# Side-chain replacements in a minibinder against a Thermococci methyltransferase domain-containing protein

The target was a methyltransferase domain-containing protein from Thermococci.

Target sequence: MYELYTLLAEYYDTIYRRRIERVKAEIDFVEEIFKEDAKREVRRVLDLACGTGIPTLELAERGYEVVGLDLHEEMLRVARRKAKERNLKIEFLQGDVLEIAFKNEFDAVTMFFSTIMYFDEEDLRKLFSKVAEALKPGGVFITDFPCWFYGGRDGPVVWNEQKGEEKLVIMDWREVEPAVQKLRFKRLVQILRPNGEVKAFLVDDELNIYTPREVRLLAEKYFEKVKIYGNLKRELSPNDMRYWIVGIAKSF

Starting binder sequence: MGLSEDVVIVAAKAYVGAYLRDNSDDTAAYVRLARVIYEDKFGLKFKDDEEFVEYIRKKYGVN

The predicted pose of the binder on its target:
């Protein structure tokens, strides 16, 4: 189904090495949101679609009680191994974010790294409803996604990474259907091993394009207040390349 | 592997193009990887990587 999260799970952190390099700055910003926007102290965090646990582990390192949830056991296997290596106690659950049934349990819910693009409008409404139910009064939901207008390059873009003795050569390109707000993301990953063996994997994902106003309008049905920030700051500037949506749960 | 003809052609043009711009060990690896999937898809056999590069350059106009 989603080859990046199954067949390529062991290569995910290599493919997204630059995200790992910046995760501390991302979580610094998330903590600023916890301090300035949440209407309760944040201690217990549900990280939805946690994948290999890049932000999950950083939150746990900072002392939050973190529950990570992901659909793909292959990704969770990587996340659990990393948590063990760092002596972090994190609860990892296999599950569909659309089927969560938590009630009034978490101070914050997070969903990082463009994950909303995997959900159409109907599913996004369901997600927001589930998240609002999972939050304690005054808790906060945080999610981020890219500015589509800046990401107008269709590719192909070729780049590479190294995992131990294996070389990854990656070609990314996309096909955009603006009228229906769909983006077909394609990635060819070829893995060259020292013995000359080559494996190739094609990622071919259909994604949904959202503007921040659309997401705010949808989220306002489920949260008392919704804020839009750009990049890693508590404001939105005209040339920001990444949006952050912050939903604040009803206090009563 | 079940790559479509279009994907293989896009890869051949992009990888060979990168090699022609930056003749390094990294981009030499691109040529080999593009050749593997191209030969498999089209049933062709090239003598070496340089023959493949010249073929792609000529056939598709890659710079």
């Amino acid at each position: 189904m989603y080859e990046l999260y199954t067949l390529l799970a062991e290569y995910y952190d290599t493919i997204y090495r630059r995200r790992i390099e910046r995760v501390k700055a991302e979580i610094d910003f998330v903590e600023e949101i916890f301090k300035e926007d949440a209407k309760r102290e944040v201690r217990r965090v549900l990280d939805l679609a946690c994948g290999t646990g890049i932000p999950t582990l950083e939150l746990a390192e900072r002392g939050y009680e973190v529950v990570g949830l992901d659909l793909h056991e292959e990704m969770l296997r990587v996340a659990r191994r990393k948590a063990k290596e760092r002596n972090l106690k994190i609860e990892f659950l296999q599950g569909d974010v659309l089927e969560i049934a938590f009630k009034n349990e978490f101070d914050a819910v997070t969903m990082f790294f463009s994950t909303i693009m995997y959900f159409d409008e109907e599913d996004l409404r369901k997600l927001f409803s589930k998240v609002a139910e999972a939050l304690k009064p005054g808790g906060v939901f945080i999610t981020d996604f890219p500015c589509w207008f800046y990401g107008g390059r269709d590719g192909p873009v070729v780049w590479n990474e190294q995992k131990g003795e294996e070389k990854l050569v990656i070609m990314d390109w996309r096909e955009v259907e603006p009228a229906v707000q769909k983006l077909r993301f394609k990635r060819l990953v070829q893995i060259l091993r020292p013995n000359g063996e080559v494996k190739a994997f094609l990622v071919d994902d259909e994604l949904n394009i959202y503007t921040p106003r659309e997401v705010r309008l949808l989220a306002e049905k489920y949260f008392e207040k919704v804020k839009i920030y750009g990049n890693l700051k508590r404001e939105l500037s005209p040339n920001d390349m990444r949006y952050w949506i912050v939903g604040i749960a009803k206090s009563f | 592997m079940g790559l479509s003809e279009d994907v293989v052609i896009v890869a051949a043009k992009a990888y060979v193009g990168a090699y022609l711009r930056d003749n390094s060990d990294d981009t030499a690896a691109y040529v080999r990887l593009a050749r593997v999937i191209y030969e498999d898809k089209f049933g062709l056999k090239f003598k070496d990587d340089e023959e493949f590069v010249e073929y792609i350059r000529k056939k598709y106009g890659v710079n």

All structures and binding outcomes described here were computed, and none was measured.

## L33K

Leu33, in the binder's second helix, lay against target Val169, Gln190 and Val198 and formed a backbone hydrogen bond with Gln190. Its replacement by lysine was predicted to bind far worse, and the starting sequence remained the working design. The variant could not be placed reliably on the target. A likely reason is the cost of burying a charge among the target's valines.

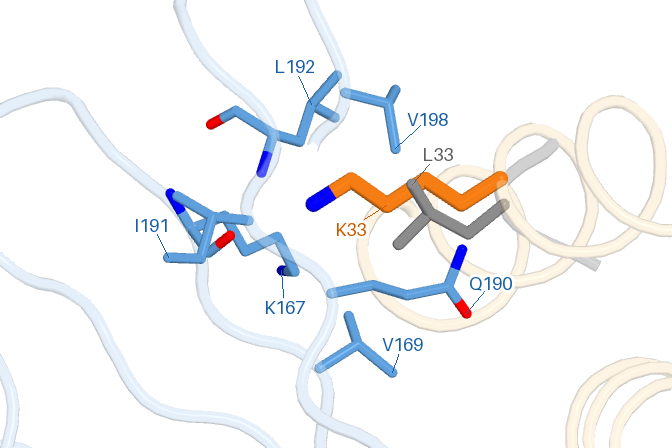
L33K laid onto the earlier design's pose, with the old side chain gray, the new one orange, and target residues including Val169, Gln190 and Val198 blue. These views use one predicted model apiece and draw its polar contacts as dashes; a bond that most other predictions lack is treated as absent in the text.

## L33H

The next variant put histidine in place of the same leucine, beside target Val169, Gln190 and Val198. The predicted effect was strongly negative, and leucine was retained. Again, no dependable binding arrangement emerged. Since histidine is usually uncharged, the two results suggested that this largely hydrophobic patch disfavors sizeable polar side chains, charged or not.

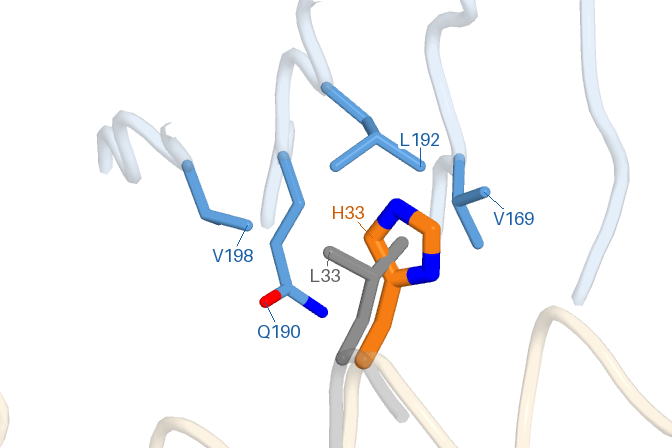
L33H with target Val169, Gln190, Leu192 and Val198.

## Y15Q

Tyr15, in the binder's first helix, touched target Val158, Val169 and Met171 and formed a hydrogen bond with Gln190. With glutamine here, the variant was predicted to bind far better and became the working design.

Gln15 kept the Val158 contact and the hydrogen bond but no longer reached Val169 or Met171. Elsewhere, binder Val7 gained contact with target Leu188, binder Tyr30 with target Trp159, and binder Leu33 with target Leu192, although Leu33 lost its backbone hydrogen bond. Removing the bulky ring may have let both helices settle against the target's strands while preserving a polar partner for Gln190.

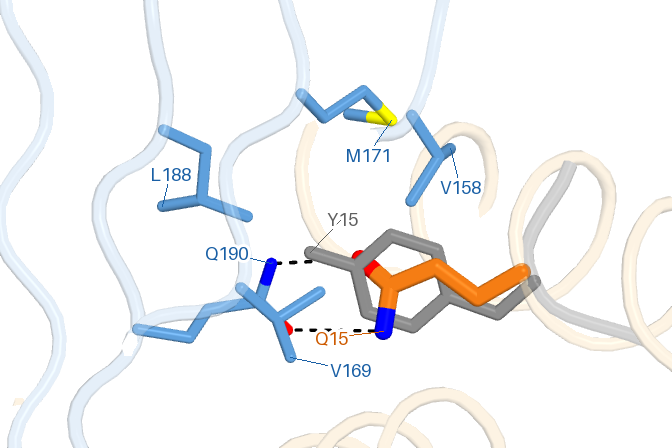
Y15Q with target Val158, Val169, Met171, Leu188 and Gln190.

## A29Q

Binder Ala29, which rested against target Lys167 from the second helix, was changed to glutamine. This variant was predicted to bind worse and was set aside. Gln29 still touched Lys167, but binder Tyr30 lost target Trp159, and binder Ile37 lost target Gln190. The longer polar side chain found no new partner and may have disturbed the seating of the helix.

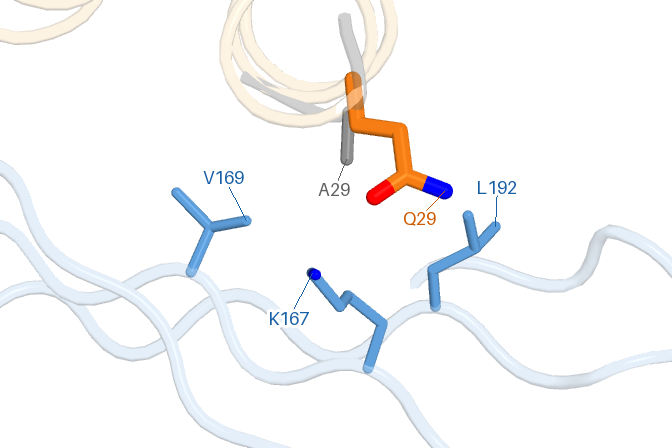
A29Q with target Lys167, Val169 and Leu192.

## L3M

Leu3, in the binder's N-terminal loop, sat against target Leu188. Replacing it with methionine had a large negative predicted effect, so the working design kept leucine. Met3 lost Leu188 and only grazed target Leu202. Both side chains are hydrophobic, which suggested that leucine's branched shape fitted this spot better than a flexible, unbranched chain.

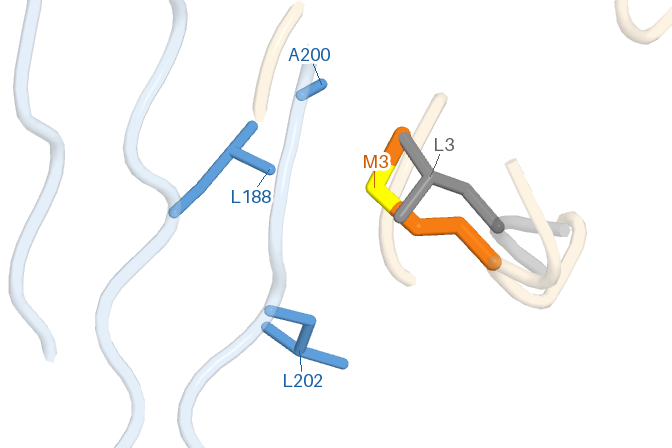
L3M with target Leu188, Ala200 and Leu202.

## Q15I

Isoleucine was substituted for binder Gln15, which contacted target Val158 and hydrogen-bonded to Gln190. Predicted binding was far worse, and glutamine stayed. The variant had no trustworthy placement on the target. Unlike tyrosine and glutamine, isoleucine has no side-chain group that can hydrogen-bond, so it may have left target Gln190 without a partner. Its branching close to the backbone could also have fitted poorly.

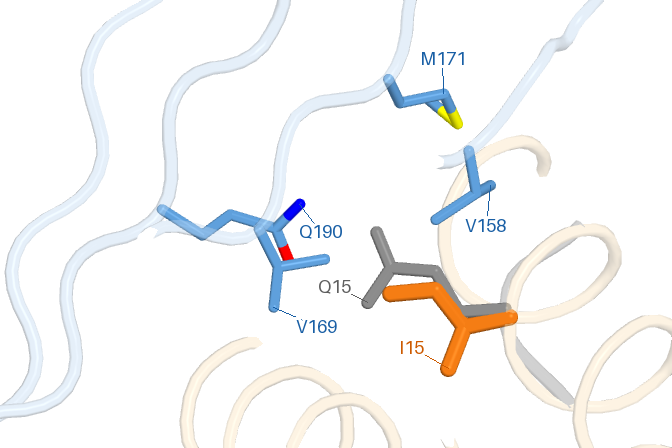
Q15I laid onto the earlier design's pose, with target Val158, Val169, Met171 and Gln190.

## L3F

Binder Leu3, in contact with target Leu188, was next exchanged for phenylalanine. The predicted effect was negative, and the replacement was not kept. The ring held on to Leu188 and also reached target Ala200, Phe201 and Leu202, while binder Leu33 regained its backbone hydrogen bond with target Gln190. However, binder Met1, Val7 and Tyr30 parted from target Val198, Leu188 and Trp159, respectively. Making room for the ring probably cost more across the interface than it added locally.

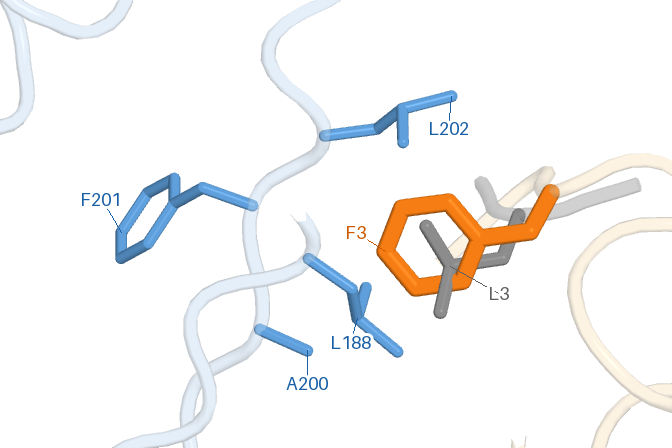
L3F with target Leu188, Ala200, Phe201 and Leu202.

## N23P

Asn23 lay in the loop between the binder's first and second helices and had no persistent contact with the target. The proline variant was predicted to bind better and became the working design, now carrying Y15Q and N23P. Pro23 made no lasting contact either, so the contacts did not explain the gain. Proline restricts the backbone, and a stiffer loop may have helped hold the helices in their binding arrangement.

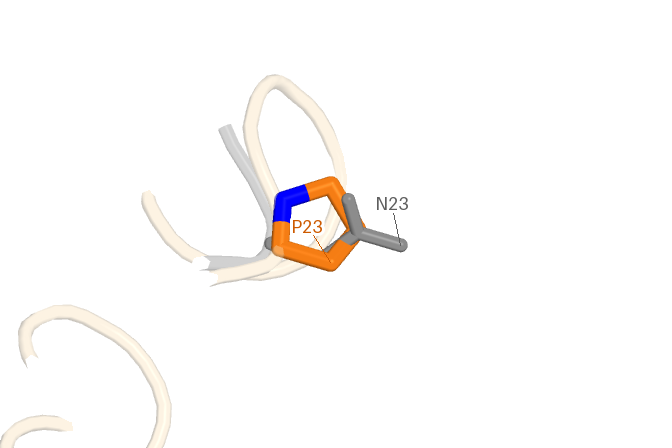
N23P, with no target residue near enough to be drawn.

## L33V

Binder Leu33, by now touching target Val169, Gln190, Leu192 and Val198, was shortened to valine. The predicted effect was positive, and L33V was carried forward with the earlier two replacements. Val33 kept all of these neighbors, and binder Arg32 gained contact with target Leu192. A smaller nonpolar side chain may have let the helix approach more closely, without the burial of polar atoms that lysine or histidine would require.

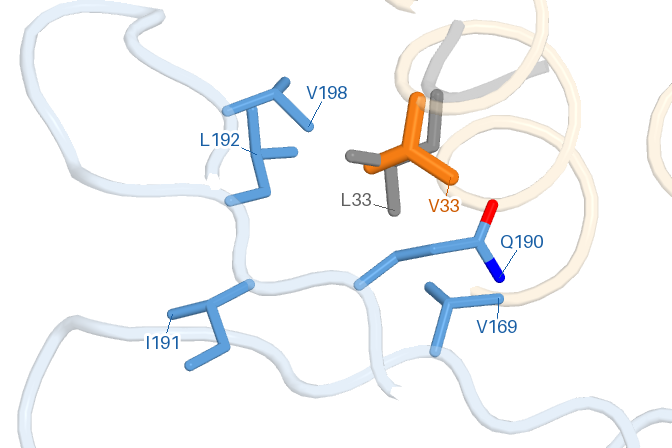
L33V with target Val169, Gln190, Ile191, Leu192 and Val198.

## A28K

Ala28, in the binder's second helix, did not consistently touch the target and was replaced by lysine. Predicted binding was essentially unchanged, and the working design kept alanine. Lys28 likewise found no stable partner on the target, so the added length and charge were probably accommodated in solvent.

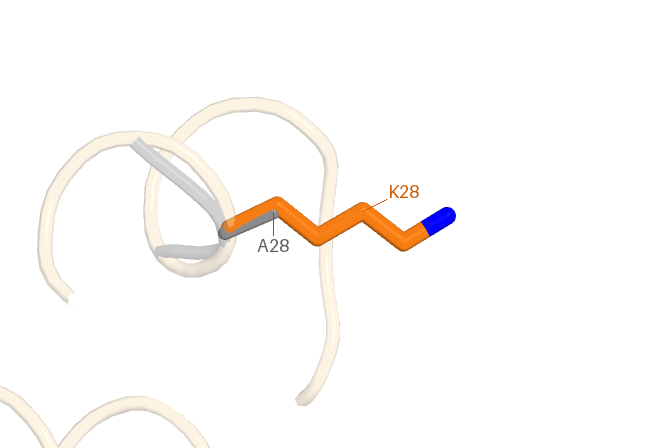
A28K, with no target residue close enough to appear.

## Y30W

Binder Tyr30 lay across target Val158, Trp159, Asn160 and Val169 and hydrogen-bonded to Asn160. With tryptophan in its place, the variant was predicted to bind about as well and was not adopted. Trp30 reproduced these contacts, including the hydrogen bond, while binder Arg32 lost target Leu192. This stretch of the target appeared to have room for a larger aromatic ring without rewarding it.

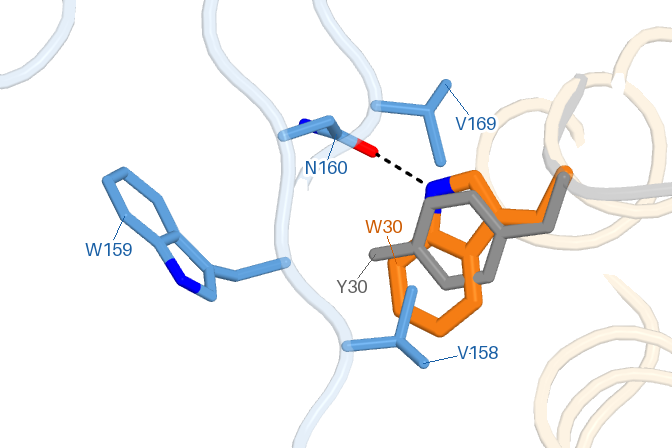
Y30W with target Val158, Trp159, Asn160 and Val169.

## R32L

Arg32, in the binder's second helix, leaned on target Leu192. Changing it to leucine had a neutral predicted effect, and arginine remained. Leu32 touched the same target residue. The contact probably depended on the hydrocarbon portion of arginine, which leucine could supply, and little on its charge.

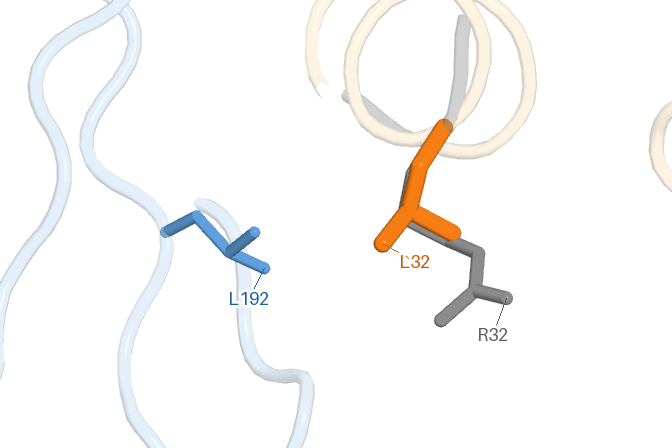
R32L with target Leu192.

## V36R

Further along that helix, binder Val36 contacted target Val198 and was replaced by arginine. The variant was predicted to bind much like the working design, which stayed as it was. Arg36 maintained the Val198 contact and added a hydrogen bond to the backbone of target Gly196. Any benefit from that bond may have been offset by the cost of ordering a long side chain and displacing water.

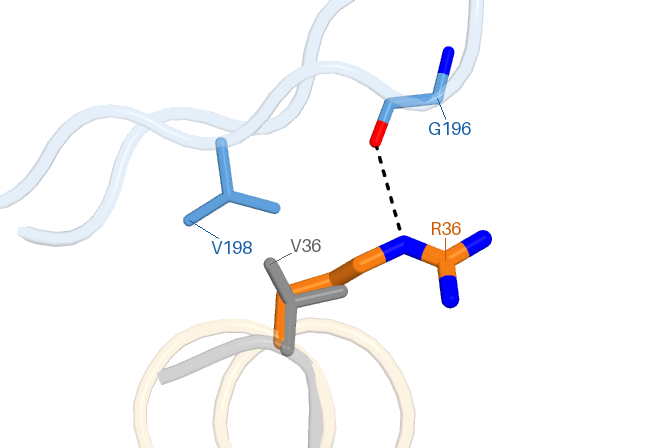
V36R with target Gly196 and Val198.

## A29L

Leucine was introduced at binder Ala29, next to target Lys167. The predicted effect was negligible, and alanine was retained. Leu29 touched both Lys167 and target Val169, and binder Met1 and Leu3 gained target Ala200. Against this, binder Val10 lost target Pro156, and binder Asp26 lost its contact with target Asn160 and its salt bridge to Lys167. The gains and losses may have cancelled. Leucine's nonpolar contact with Val169 could explain why it was tolerated where glutamine was not.

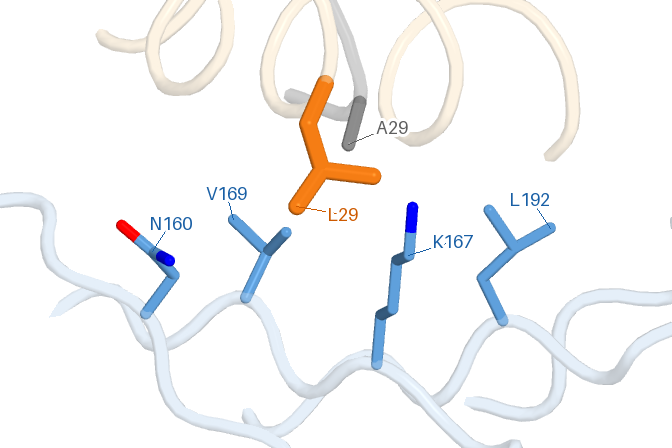
A29L with target Asn160, Lys167, Val169 and Leu192.

## V7I

Val7, in the binder's first helix, nestled against target Trp173 and Leu188. Extending it to isoleucine left predicted binding about the same, so valine was kept. Ile7 had the same partners, suggesting that the extra carbon fitted but covered little additional hydrophobic surface.

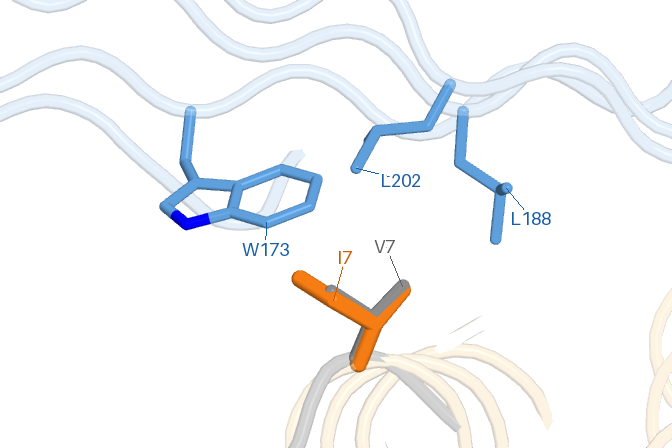
V7I with target Trp173, Leu188 and Leu202.

## V33A

Binder Val33, which met target Val169, Gln190, Leu192 and Val198, was trimmed to alanine. No clear change in binding was predicted, and valine stayed in the working design. Ala33 kept Val169 and Gln190 but fell short of Leu192 and Val198. Together with the earlier variants at this position, this suggested that being small and nonpolar mattered more than touching every neighbor.

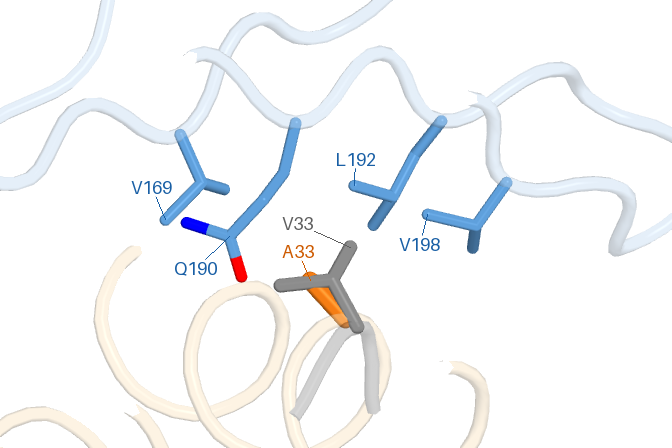
V33A with target Val169, Gln190, Leu192 and Val198.

## Y30F

Replacement by phenylalanine removed the hydroxyl of binder Tyr30, the residue that covered target Val158, Trp159, Asn160 and Val169 and hydrogen-bonded to Asn160. The predicted effect was neutral, and tyrosine was retained. Phe30 covered the same residues without the hydrogen bond. Binder Asp26 formed a hydrogen bond to Asn160 and gave up its salt bridge with target Lys167, which also lost contact with binder Ala29. The ring probably mattered more than the hydroxyl, although the new Asp26 bond may have masked a loss.

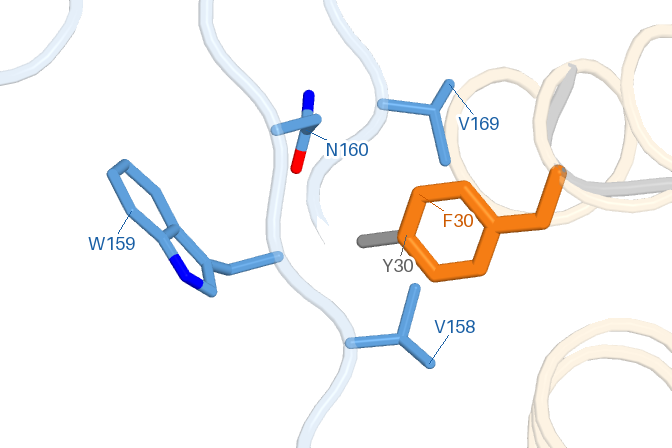
Y30F with target Val158, Trp159, Asn160 and Val169.

## The design carrying Y15Q, N23P and L33V

The best design of the series combined Y15Q, N23P and L33V. It was predicted to bind far better than the starting design, and its interface was modelled with confidence.

Final binder sequence: MGLSEDVVIVAAKAQVGAYLRDPSDDTAAYVRVARVIYEDKFGLKFKDDEEFVEYIRKKYGVN

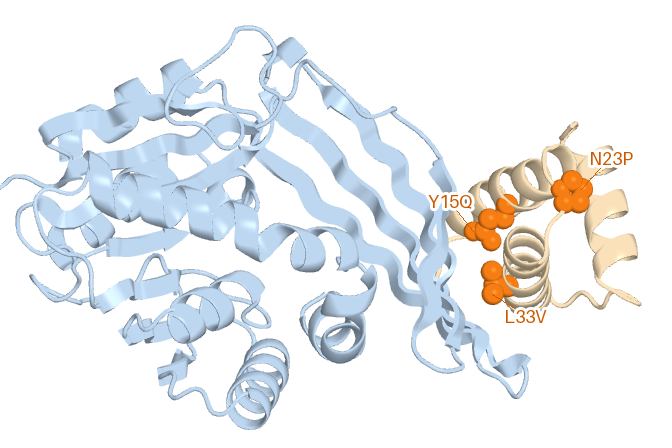
The whole final complex, with the target pale blue, the binder pale orange, and the side chains that differ from the start as orange spheres.

## What the predictions favor for this target

The predictions favored two helices lying against a largely hydrophobic face of the target's strands, with the strongest preferences around target Gln190 and Leu188. At binder position 15 they favored glutamine, a slender hydrogen-bonding partner for Gln190, over bulky tyrosine or nonpolar isoleucine. At position 33 they favored a small nonpolar residue, valine or alanine, and strongly disfavored lysine and histidine. At position 3, leucine against Leu188 was preferred to both methionine and phenylalanine.

Binder position 30 accepted each aromatic side chain tried, position 7 accepted valine or isoleucine, and position 29 accepted alanine or leucine but fared worse with glutamine. Binder Val10, Ala11 and Ala14 covered target Pro156 and Met171, and binder Asp26 paired with target Lys167, but these positions were not varied. The replacements at binder positions 28, 32 and 36 made little difference, whereas proline at loop position 23 improved predicted binding without steadily touching the target.

Overall, the predictions favored compact, well-fitting side chains and a polar partner for target Gln190. They argued against enlarging a residue merely to add contacts, since none of the enlargements tried improved predicted binding.